Minibinder designs against a colossusvirus C39 peptidase domain

The target is a Peptidase C39 domain-containing protein from a colossusvirus, and the sequence used may be one domain of it. C39 peptidases are a family of cysteine proteases.

Target sequence: MKVQFLTEQEHRLRLRAAHPRWKTQTKTHDPENGIEGNCTQAAFASLLGMELEEVPDFNTLHQGDEHAGAFWHHLYSWCREQGWLLQMRPANHVPDILYLADGPSPRGVGHFVIMKEGEIFHDPHPSRAGILEVKHTWMLLPVDPAEMKKVA

The site was a broad surface made of several parts. A target helix supplied Phe71, Trp72, His73, Tyr76, Ser77 and Arg80, with His67, Ala68 and Gly69 just before them. Strands added Met88, Arg107's neighbour Val109, His111 and Trp138, and loops added Gln25, Asn59, Glu66 and Pro90. The surface was therefore rich in aromatic side chains, with charged and polar groups around them.

The binder was a small helical protein of 92 residues.

Starting design: DEEKEKLKLFLVAFLQFVGGPGLSVEEIEKIADELAAGKNEKLAKAFKKAYGKISKKEHKKAVEIIKKEADVDFSDDAVDSAYDQLNSPPSD

Backbone model:
């Protein structure tokens, strides 16, 4: 059944998210030295229960490309290679699984955090100050349930 | 065909930022596939132009091209925001 299959995929995601290894960024926004922080790497590693080194530093990767949206290209591509479709949802969307949100941080730049039930659950920034508002919410969805079975 | 896949992924990101809650994942993927395959040649050309790295001035020109050539009802704010977000990744 279609609902039963999606429930199984959702359950696997919830189990992974229920026992994540919370990661903290190893670098933060430092424009004077030309450094972009790795909040995205740490947030996705946290959500997926991966070591930081297993997730690309998308902010460094996109600096080697000169096309618009290079950061998002690398992020969406990597998620797809891992079997996930990254999908943006409205700021007020509250799924019943762990998810991400982006928004401005107190440091004045865009930031990713992990959300649970409409509240910030983990902020990968060492300050743990979170974001000032949610601009978008994000979910990882299985790309294809049949292909997920092949990979699994 | 690597260029088609890169264009598709760019379009997926752009359409999510522009379309917001009104587009499903399946609809976004379908539109991105069609545009990457060259369906609606004017719109496909506009997105290819926006795909390359562009200055702030060229960004605004690409936005006007998309709105005019595609005959789509994107809000001006959504289109501007989408381009800004494509060029301003979370860097915290």
């Amino acid at each position: 059944m279609k609902v039963q299959f999606l429930t199984e995929q959702e359950h696997r995601l919830r189990l992974r998210a229920a026992h994540p290894r919370w990661k903290t960024q190893t670098k933060t926004h430092d424009p004077e030295n030309g450094i972009e922080g790795n909040c995205t790497q740490a947030a996705f590693a946290s959500l997926l229960g991966m070591e930081l080194e297993e997730v690309p530093d998308f902010n460094t990767l996109h600096q080697g490309d000169e096309h618009a949206g290079a950061f998002w290209h690398h992020l969406y591509s990597w998620c797809r290679e891992q079997g996930w479709l990254l999908q943006m949802r409205p700021a007020n969307h509250v799924p019943d699984i762990l998810y991400l949100a982006d928004g401005p941080s107190p440091r004045g730049v865009g930031h990713f955090v992990i959300m649970k039930e409409g509240e910030i659950f983990h902020d990968p920034h060492p300050s743990r100050a979170g974001i000032l508002e949610v601009k978008h919410t994000w979910m990882l969805l299985p790309v294809d349930p049949a292909e997920m079975k092949k990979v699994a | 065909d690597e260029e088609k896949e890169k264009l598709k992924l760019f379009l997926v990101a752009f359409l999510q930022f522009v379309g917001g809650p009104g587009l499903s994942v399946e609809e976004i993927e379908k539109i991105a596939d069609e545009l990457a395959a060259g369906k609606n040649e004017k719109l496909a050309k506009a997105f290819k132009k926006a795909y390359g790295k562009i200055s702030k001035k060229e960004h605004k020109k690409a936005v006007e091209i998309i709105k005019k050539e595609a005959d789509v009802d994107f809000s001006d704010d959504a289109v501007d925001s989408a381009y800004d977000q494509l060029n301003s990744p979370p860097s915290d």

In this design, helix 1 lay along the target's aromatic helix, while the last helix and the tail after it ran past Gly69 and Trp72 towards Arg107. The binder's Asp92, at the very end, formed a salt bridge with the target's Arg107. Structures and binding effects here are both model predictions, and experiments could show something different. Each design was compared with the incumbent, meaning the best design so far, and replaced it only if predicted to bind better.

The first design carried the mutation Leu86→Phe. Leu86, on the binder's last helix, sat against the target's Gly69 and shared a backbone-to-backbone hydrogen bond with it. Predicted affinity annotation (Leu86→Phe): no departure from the incumbent, which stayed in place. Phe86 touched Trp72 as well as Gly69, but the backbone bond was gone, as was a hydrogen bond from the binder's Gln16 to Tyr76. The added aromatic contact may have been offset by those losses.

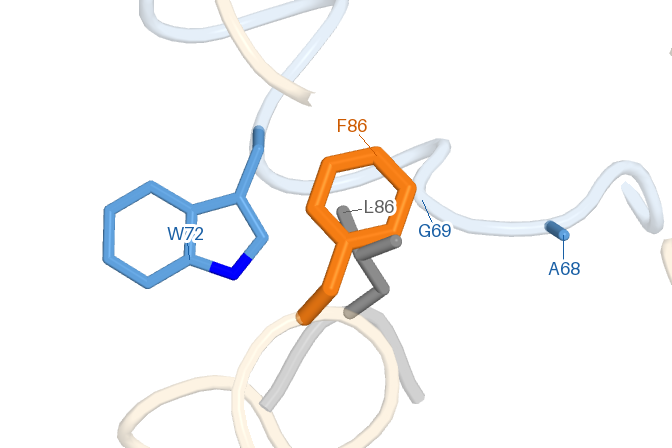
Close-up of Leu86→Phe with the target's Ala68, Gly69 and Trp72; the old side chain is gray, the new one orange and the target's residues blue. Only one of the repeated predictions is pictured each time, with dashes for its possible hydrogen bonds; only those that persist from model to model count as bonds in the text.

The next mutation was Lys53→Gln, in a binder loop. Lys53 had no steady contact with the target. For Lys53→Gln, predicted binding to the target was steady, and the incumbent was kept. Gln53 had no steady contact either, so removing the charge probably mattered little in this pose.

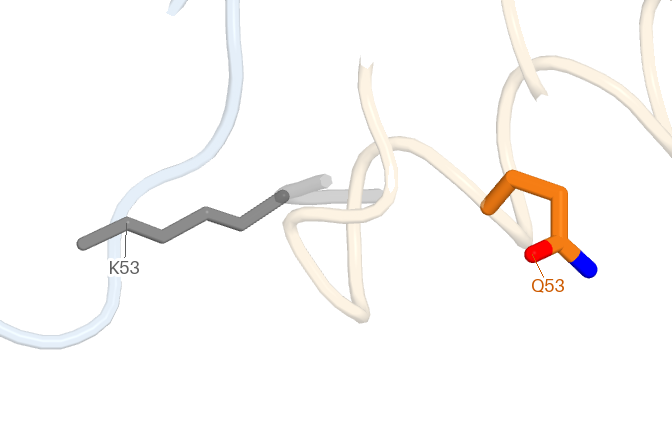
Close-up of Lys53→Gln, with the old binder laid onto the new pose and no target residue close enough to be drawn.

Gln16→Val came next, in the middle of helix 1. The side chain of Gln16 hydrogen-bonded to Tyr76 and to the backbone of Leu86 and Met88, and also lay against Tyr76 and Met88. Checked in silico, Gln16→Val looked like a wash, and the incumbent remained. Val16 gave up the hydrogen bonds and rested on Met88 and Trp138, while Asp92 lost a backbone bond with His29. Apolar contact may have made up for the lost polar ones.

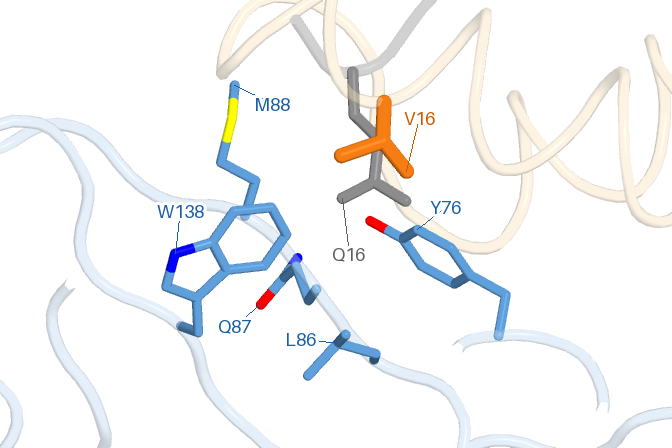
Close-up of Gln16→Val with the target's Tyr76, Leu86, Gln87, Met88 and Trp138.

The following design had Ala13→Ile, also on helix 1. Ala13 was a small residue whose only contact was with Tyr76. Predicted binding of this binder to the target, given Ala13→Ile, rose by a large margin, and the design became the incumbent. Ile13 reached Trp72 and His73 as well as Tyr76, and the neighbouring Leu9 now touched Tyr76 too. The larger apolar side chain probably covered more of the aromatic surface.

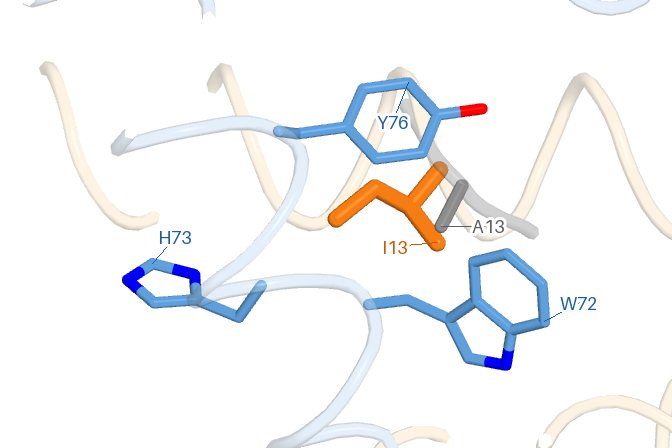
Close-up of Ala13→Ile with the target's Trp72, His73 and Tyr76.

On that background, one design combined Lys6→Glu, Phe14→Ile and Pro89→Ser. Lys6 made slight contact with His73, Phe14 had no steady contact, and Pro89, in the tail, lay against Phe71. As a variant of the incumbent, the triple mutant was predicted to be a much weaker binder, and it was not carried forward. Glu6 hydrogen-bonded to His67, and Ser89 to Asn59 while still touching Phe71; Ile14 touched nothing steadily. The whole binder shifted, and Gln16 lost its bond to Tyr76. The new contacts do not explain the size of the drop, and the three mutations cannot be told apart.

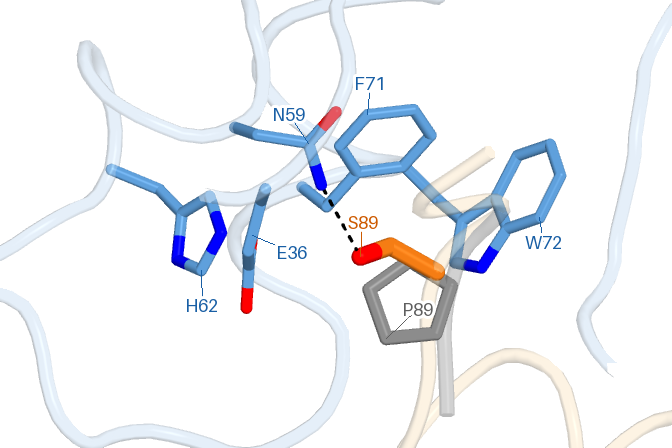
Close-up of Pro89→Ser with the target's Glu36, Asn59, His62, Phe71 and Trp72.

Leu9→Ile was then made on helix 1. Leu9 sat against His73, Tyr76 and Ser77. In terms of binding the target, Leu9→Ile presumably made the binder on par with the incumbent, which held its place. Ile9 kept only His73, and Lys53 moved away from Glu66 and His67. The two side chains are alike in size and polarity, which may be why the exchange was tolerated.

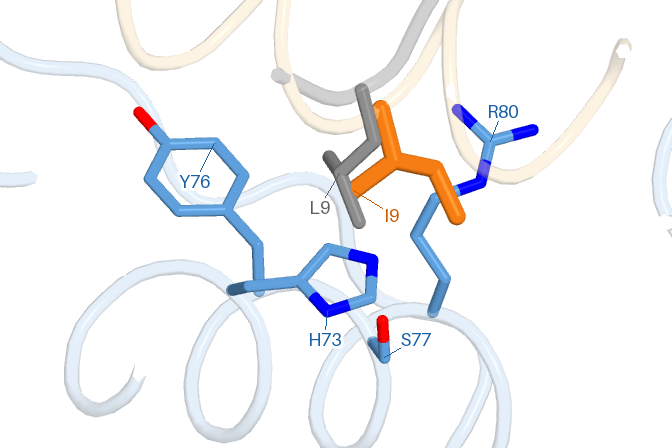
Close-up of Leu9→Ile with the target's His73, Tyr76, Ser77 and Arg80.

Leu86→Phe was made again, this time alongside Ile13. Leu86 now rested on Gly69 alone. Predicted affinity annotation (Leu86→Phe): decline from the incumbent, which was retained. Phe86 touched Ala68 and Gly69 but not Trp72. The binder's His59 gained Ala68, and Lys53 again lost Glu66 and His67. That same loss had accompanied Leu9→Ile without a predicted cost, so the contacts leave the decline largely unexplained.

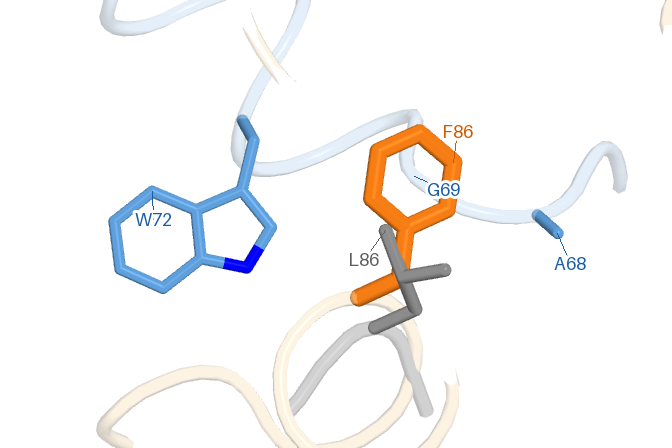
Close-up of Leu86→Phe with the target's Ala68, Gly69 and Trp72.

Ile13→Gln returned to helix 1, where Ile13 touched Trp72, His73 and Tyr76. For Ile13→Gln, predicted binding to the target was lower, and the incumbent stayed. Gln13 kept only Tyr76, and Leu9 lost its own contact with that residue. A polar side chain was probably a poor match for this aromatic patch.

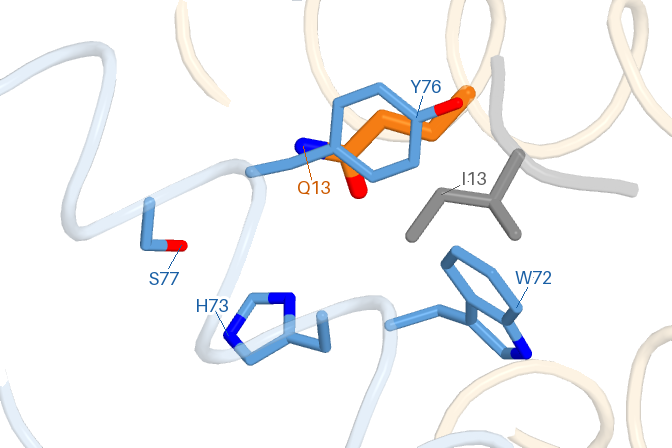
Close-up of Ile13→Gln with the target's Trp72, His73, Tyr76 and Ser77.

The next design joined Glu29→Asp, on helix 2, with Gly52→Glu and Lys53→Ile in the loop. Glu29 made slight contact with Met1, Val3 and Arg80, and Gly52 with Glu66, His67 and Ala68. Lys53 hydrogen-bonded to the backbone of Asp65 and lay against Glu66 and His67. Checked in silico, the combination looked like a binder downgrade and was set aside. Asp29 touched Met1 and Lys2 slightly, while Glu52 and Ile53 had no steady contact. Exchanging a positive charge for a negative one next door may have suited poorly a spot beside Glu66, though no single mutation can be blamed.

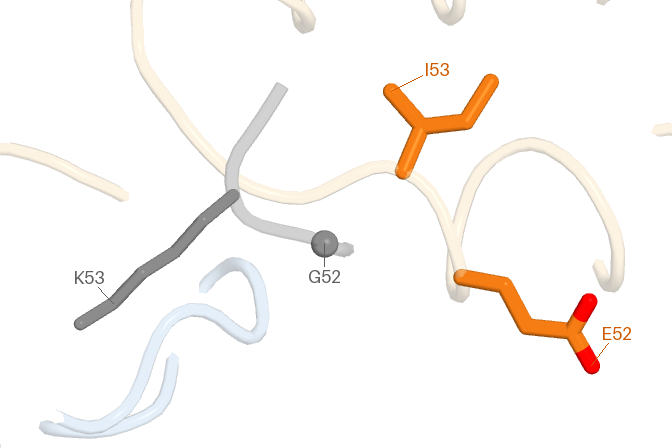
Close-up of Lys53→Ile and Gly52→Glu, with the old binder laid onto the new pose and no target residue close enough to be drawn.

Leu86→Val followed, replacing the leucine that rested on Gly69. Predicted binding of this binder to the target, given Leu86→Val, dropped sharply, leaving the incumbent unchanged. Val86 made only slight contact with Ala68, Gly69 and Trp72, and Lys53 lost His67. The shorter side chain probably filled the space less well.

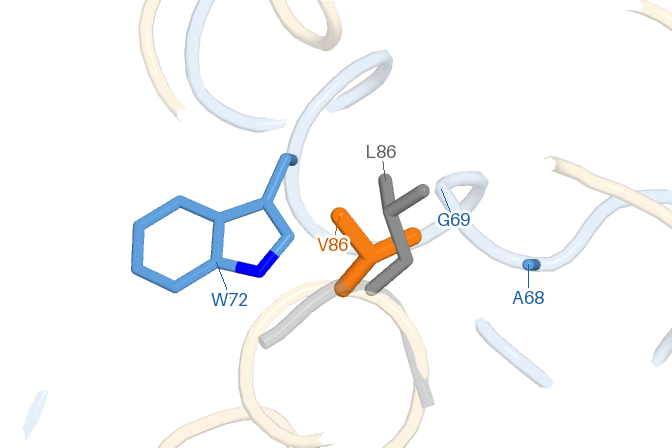
Close-up of Leu86→Val with the target's Ala68, Gly69 and Trp72.

Another design combined Leu9→Ala, Val25→Lys and Glu29→Phe. Leu9 lay against His73, Tyr76 and Ser77, Val25 against Gln87, and Glu29 made slight contact with Met1, Val3 and Arg80. As a variant of the incumbent, this one was predicted to be a far weaker binder and was dropped. The pose shifted: Ala9 now met Gln87, Lys25 and Phe29 touched nothing steadily, and Ile13 lost His73. Less apolar cover on the aromatic helix may be part of the reason, but the mutations were not separated.

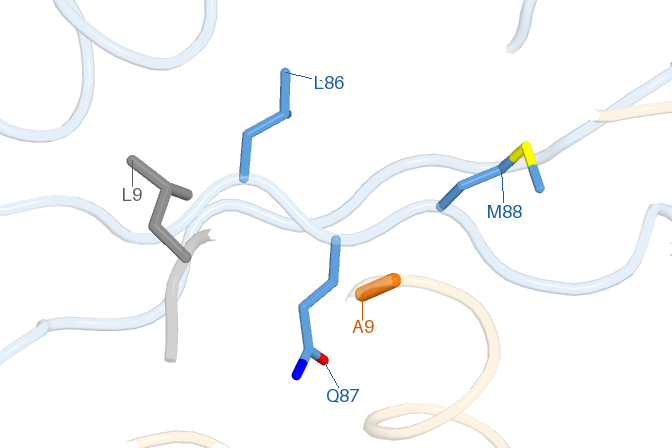
Close-up of Leu9→Ala, with the old binder laid onto the new pose, and the target's Leu86, Gln87 and Met88.

Ile13→Val was made at the position facing Trp72, His73 and Tyr76. In terms of binding the target, Ile13→Val presumably made the binder on par with the incumbent, which was kept. Val13 still touched Trp72 and Tyr76, though not His73, and the binder's Val12 gained Tyr76. Valine is a little smaller but equally apolar, which probably sufficed.

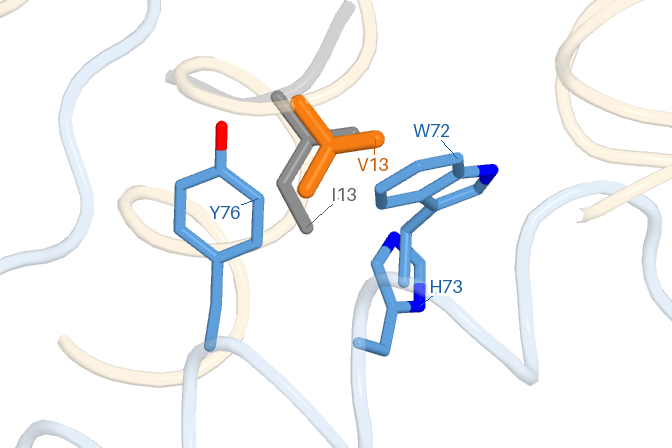
Close-up of Ile13→Val with the target's Trp72, His73 and Tyr76.

Lys8→Phe changed a helix 1 residue that made only slight contact with Met1. Predicted affinity annotation (Lys8→Phe): decline from the incumbent, so the lysine stayed. Phe8 had no steady contact, and Leu9 lost Tyr76. A large apolar side chain without a partner on the target probably offered little in return for the charge.

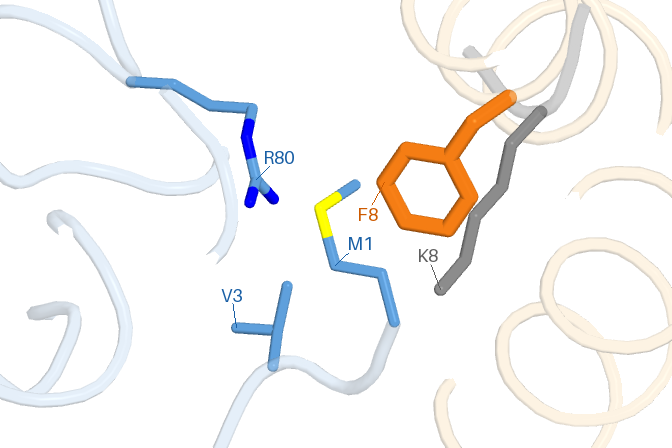
Close-up of Lys8→Phe with the target's Met1, Val3 and Arg80.

Phe17→Trp, Pro21→Val and Gly52→Leu came together. Phe17, on helix 1, lay against Trp72, Met88 and Trp138; Pro21 met Pro90; Gly52 made slight contact with Glu66, His67 and Ala68. For this combination, predicted binding to the target was lower, and the incumbent stood. Trp17 and Val21 kept their predecessors' contacts, and Leu52 rested on His67. Only Leu9's contact with His73 was lost, so the contacts do not explain the result.

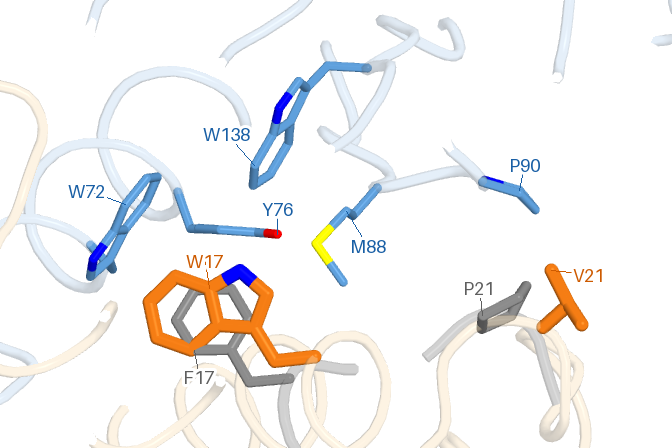
Close-up of Phe17→Trp and Pro21→Val with the target's Trp72, Tyr76, Met88, Pro90 and Trp138.

A further design carried Phe17→Tyr, Lys53→Glu and Asp92→Ile. Phe17 and Lys53 had the contacts already described. Asp92 formed the salt bridge with Arg107, hydrogen bonds to Ser105 and His111, and backbone bonds to Gln25 and Gly110. Checked in silico, the trio looked like a severe binder downgrade and was not kept. Tyr17 held on to Met88 and hydrogen-bonded to His136, but lost both tryptophans; Glu53 touched nothing steadily. Ile92 kept the backbone bonds and met Cys39, Val109 and His125, yet an apolar side chain cannot replace a salt bridge. The pose also shifted, and the shares of the three mutations are unknown.

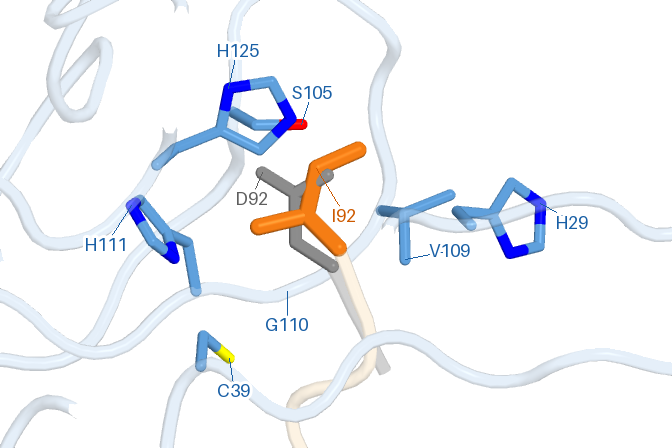
Close-up of Asp92→Ile with the target's His29, Cys39, Ser105, Val109, Gly110, His111 and His125.

Next came Gly38→Ala on helix 2, Ala50→Met in a loop and Leu86→Phe. Gly38 and Ala50 had no steady target contact, and Leu86 rested on Gly69. Predicted binding of this binder to the target, given all three, rose plainly, and the design became the incumbent. Phe86 lay against Gly69 and Trp72, with its backbone hydrogen-bonded to Trp72. Met50 touched Gly69 slightly, and Tyr51 and Gly52 formed backbone bonds around Gly69 and Ala70. Ala38 still touched nothing. Leu86→Phe alone had been predicted to weaken the previous incumbent, so its value seems to depend on its company; how much Ala38 or Met50 contributed is unknown.

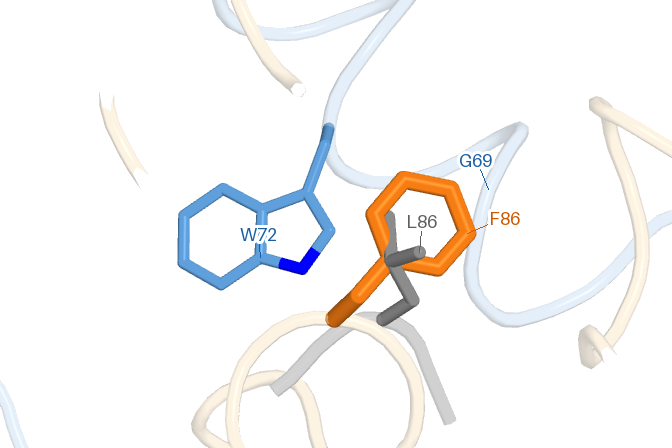
Close-up of Leu86→Phe with the target's Gly69 and Trp72.

Leu9→Ile was repeated on this background, where Leu9 touched His73, Tyr76, Ser77 and Arg80. As a variant of the incumbent, Leu9→Ile was predicted to be an equally effective binder, so nothing changed hands. Ile9 kept His73 and Ser77, Val12 picked up Tyr76, and a backbone bond from Met50 to Gly69 appeared as those from Tyr51 and Gly52 went. One apolar side chain again seemed to stand in for the other.

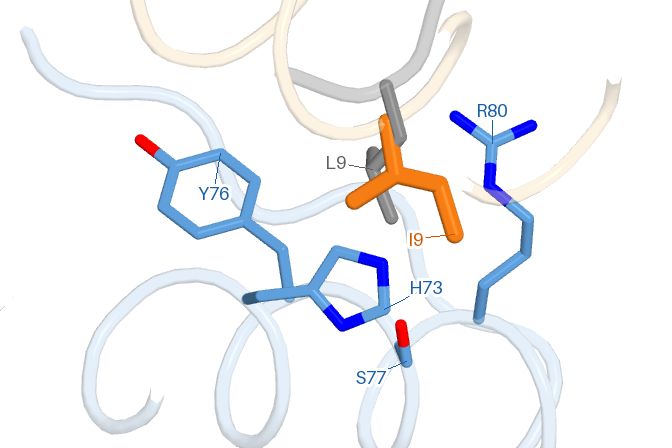
Close-up of Leu9→Ile with the target's His73, Tyr76, Ser77 and Arg80.

Phe86→Trp exchanged one aromatic residue for another where Phe86 met Gly69 and Trp72. In terms of binding the target, Phe86→Trp presumably made the binder on par with the incumbent, which was retained. Trp86 kept Gly69 and the backbone bond to Trp72, but its side chain no longer lay against Trp72. Both residues are large and aromatic, which may explain the similar prediction.

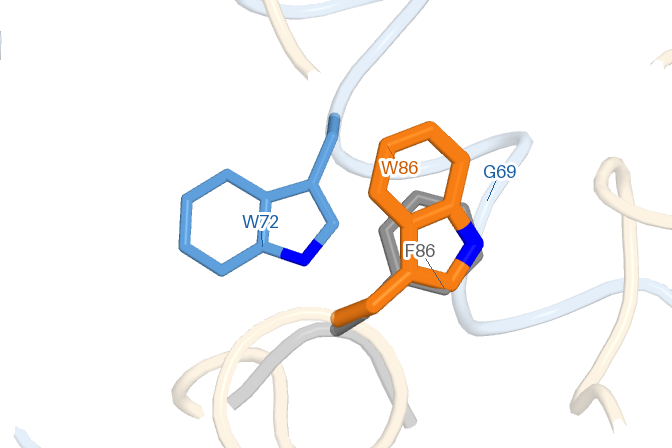
Close-up of Phe86→Trp with the target's Gly69 and Trp72.

The overall best was therefore the design with Ala13→Ile, Gly38→Ala, Ala50→Met and Leu86→Phe, predicted to bind far better than the starting design.

Final design: DEEKEKLKLFLVIFLQFVGGPGLSVEEIEKIADELAAAKNEKLAKAFKKMYGKISKKEHKKAVEIIKKEADVDFSDDAVDSAYDQFNSPPSD

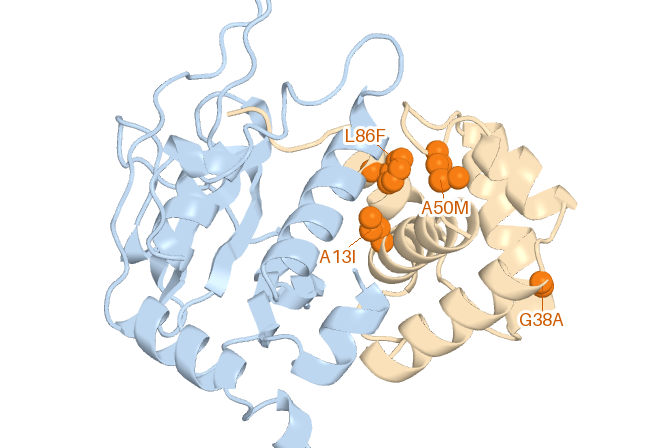
The whole final complex, with the target in pale blue, the binder in pale orange and the side chains that differ from the start as orange spheres.

What the predictions favored was an apolar face on helix 1 against the target's Trp72, His73 and Tyr76. Binder position 13 gave the clearest lesson: isoleucine was far better than alanine, valine did about as well, and glutamine was worse. Position 9 accepted leucine or isoleucine; alanine appeared only in a poor combination. Position 17 is best left as phenylalanine, with the caution that tryptophan and tyrosine were tried only alongside other mutations. Position 16 was more forgiving, since valine matched glutamine in the starting design.

Position 86, facing Gly69 and Trp72, called for a large apolar side chain. Valine was far worse than leucine, while phenylalanine was neutral, worse or part of an improvement depending on the background, and tryptophan later equalled it. At the end of the chain, Asp92 is worth keeping for its salt bridge with Arg107, although its replacement was never tested alone. The predictions advise against a polar residue at 13, a short one at 86 and phenylalanine at 8. They also urge care with bundled changes in the 52–53 loop, where the separate effects remain unknown.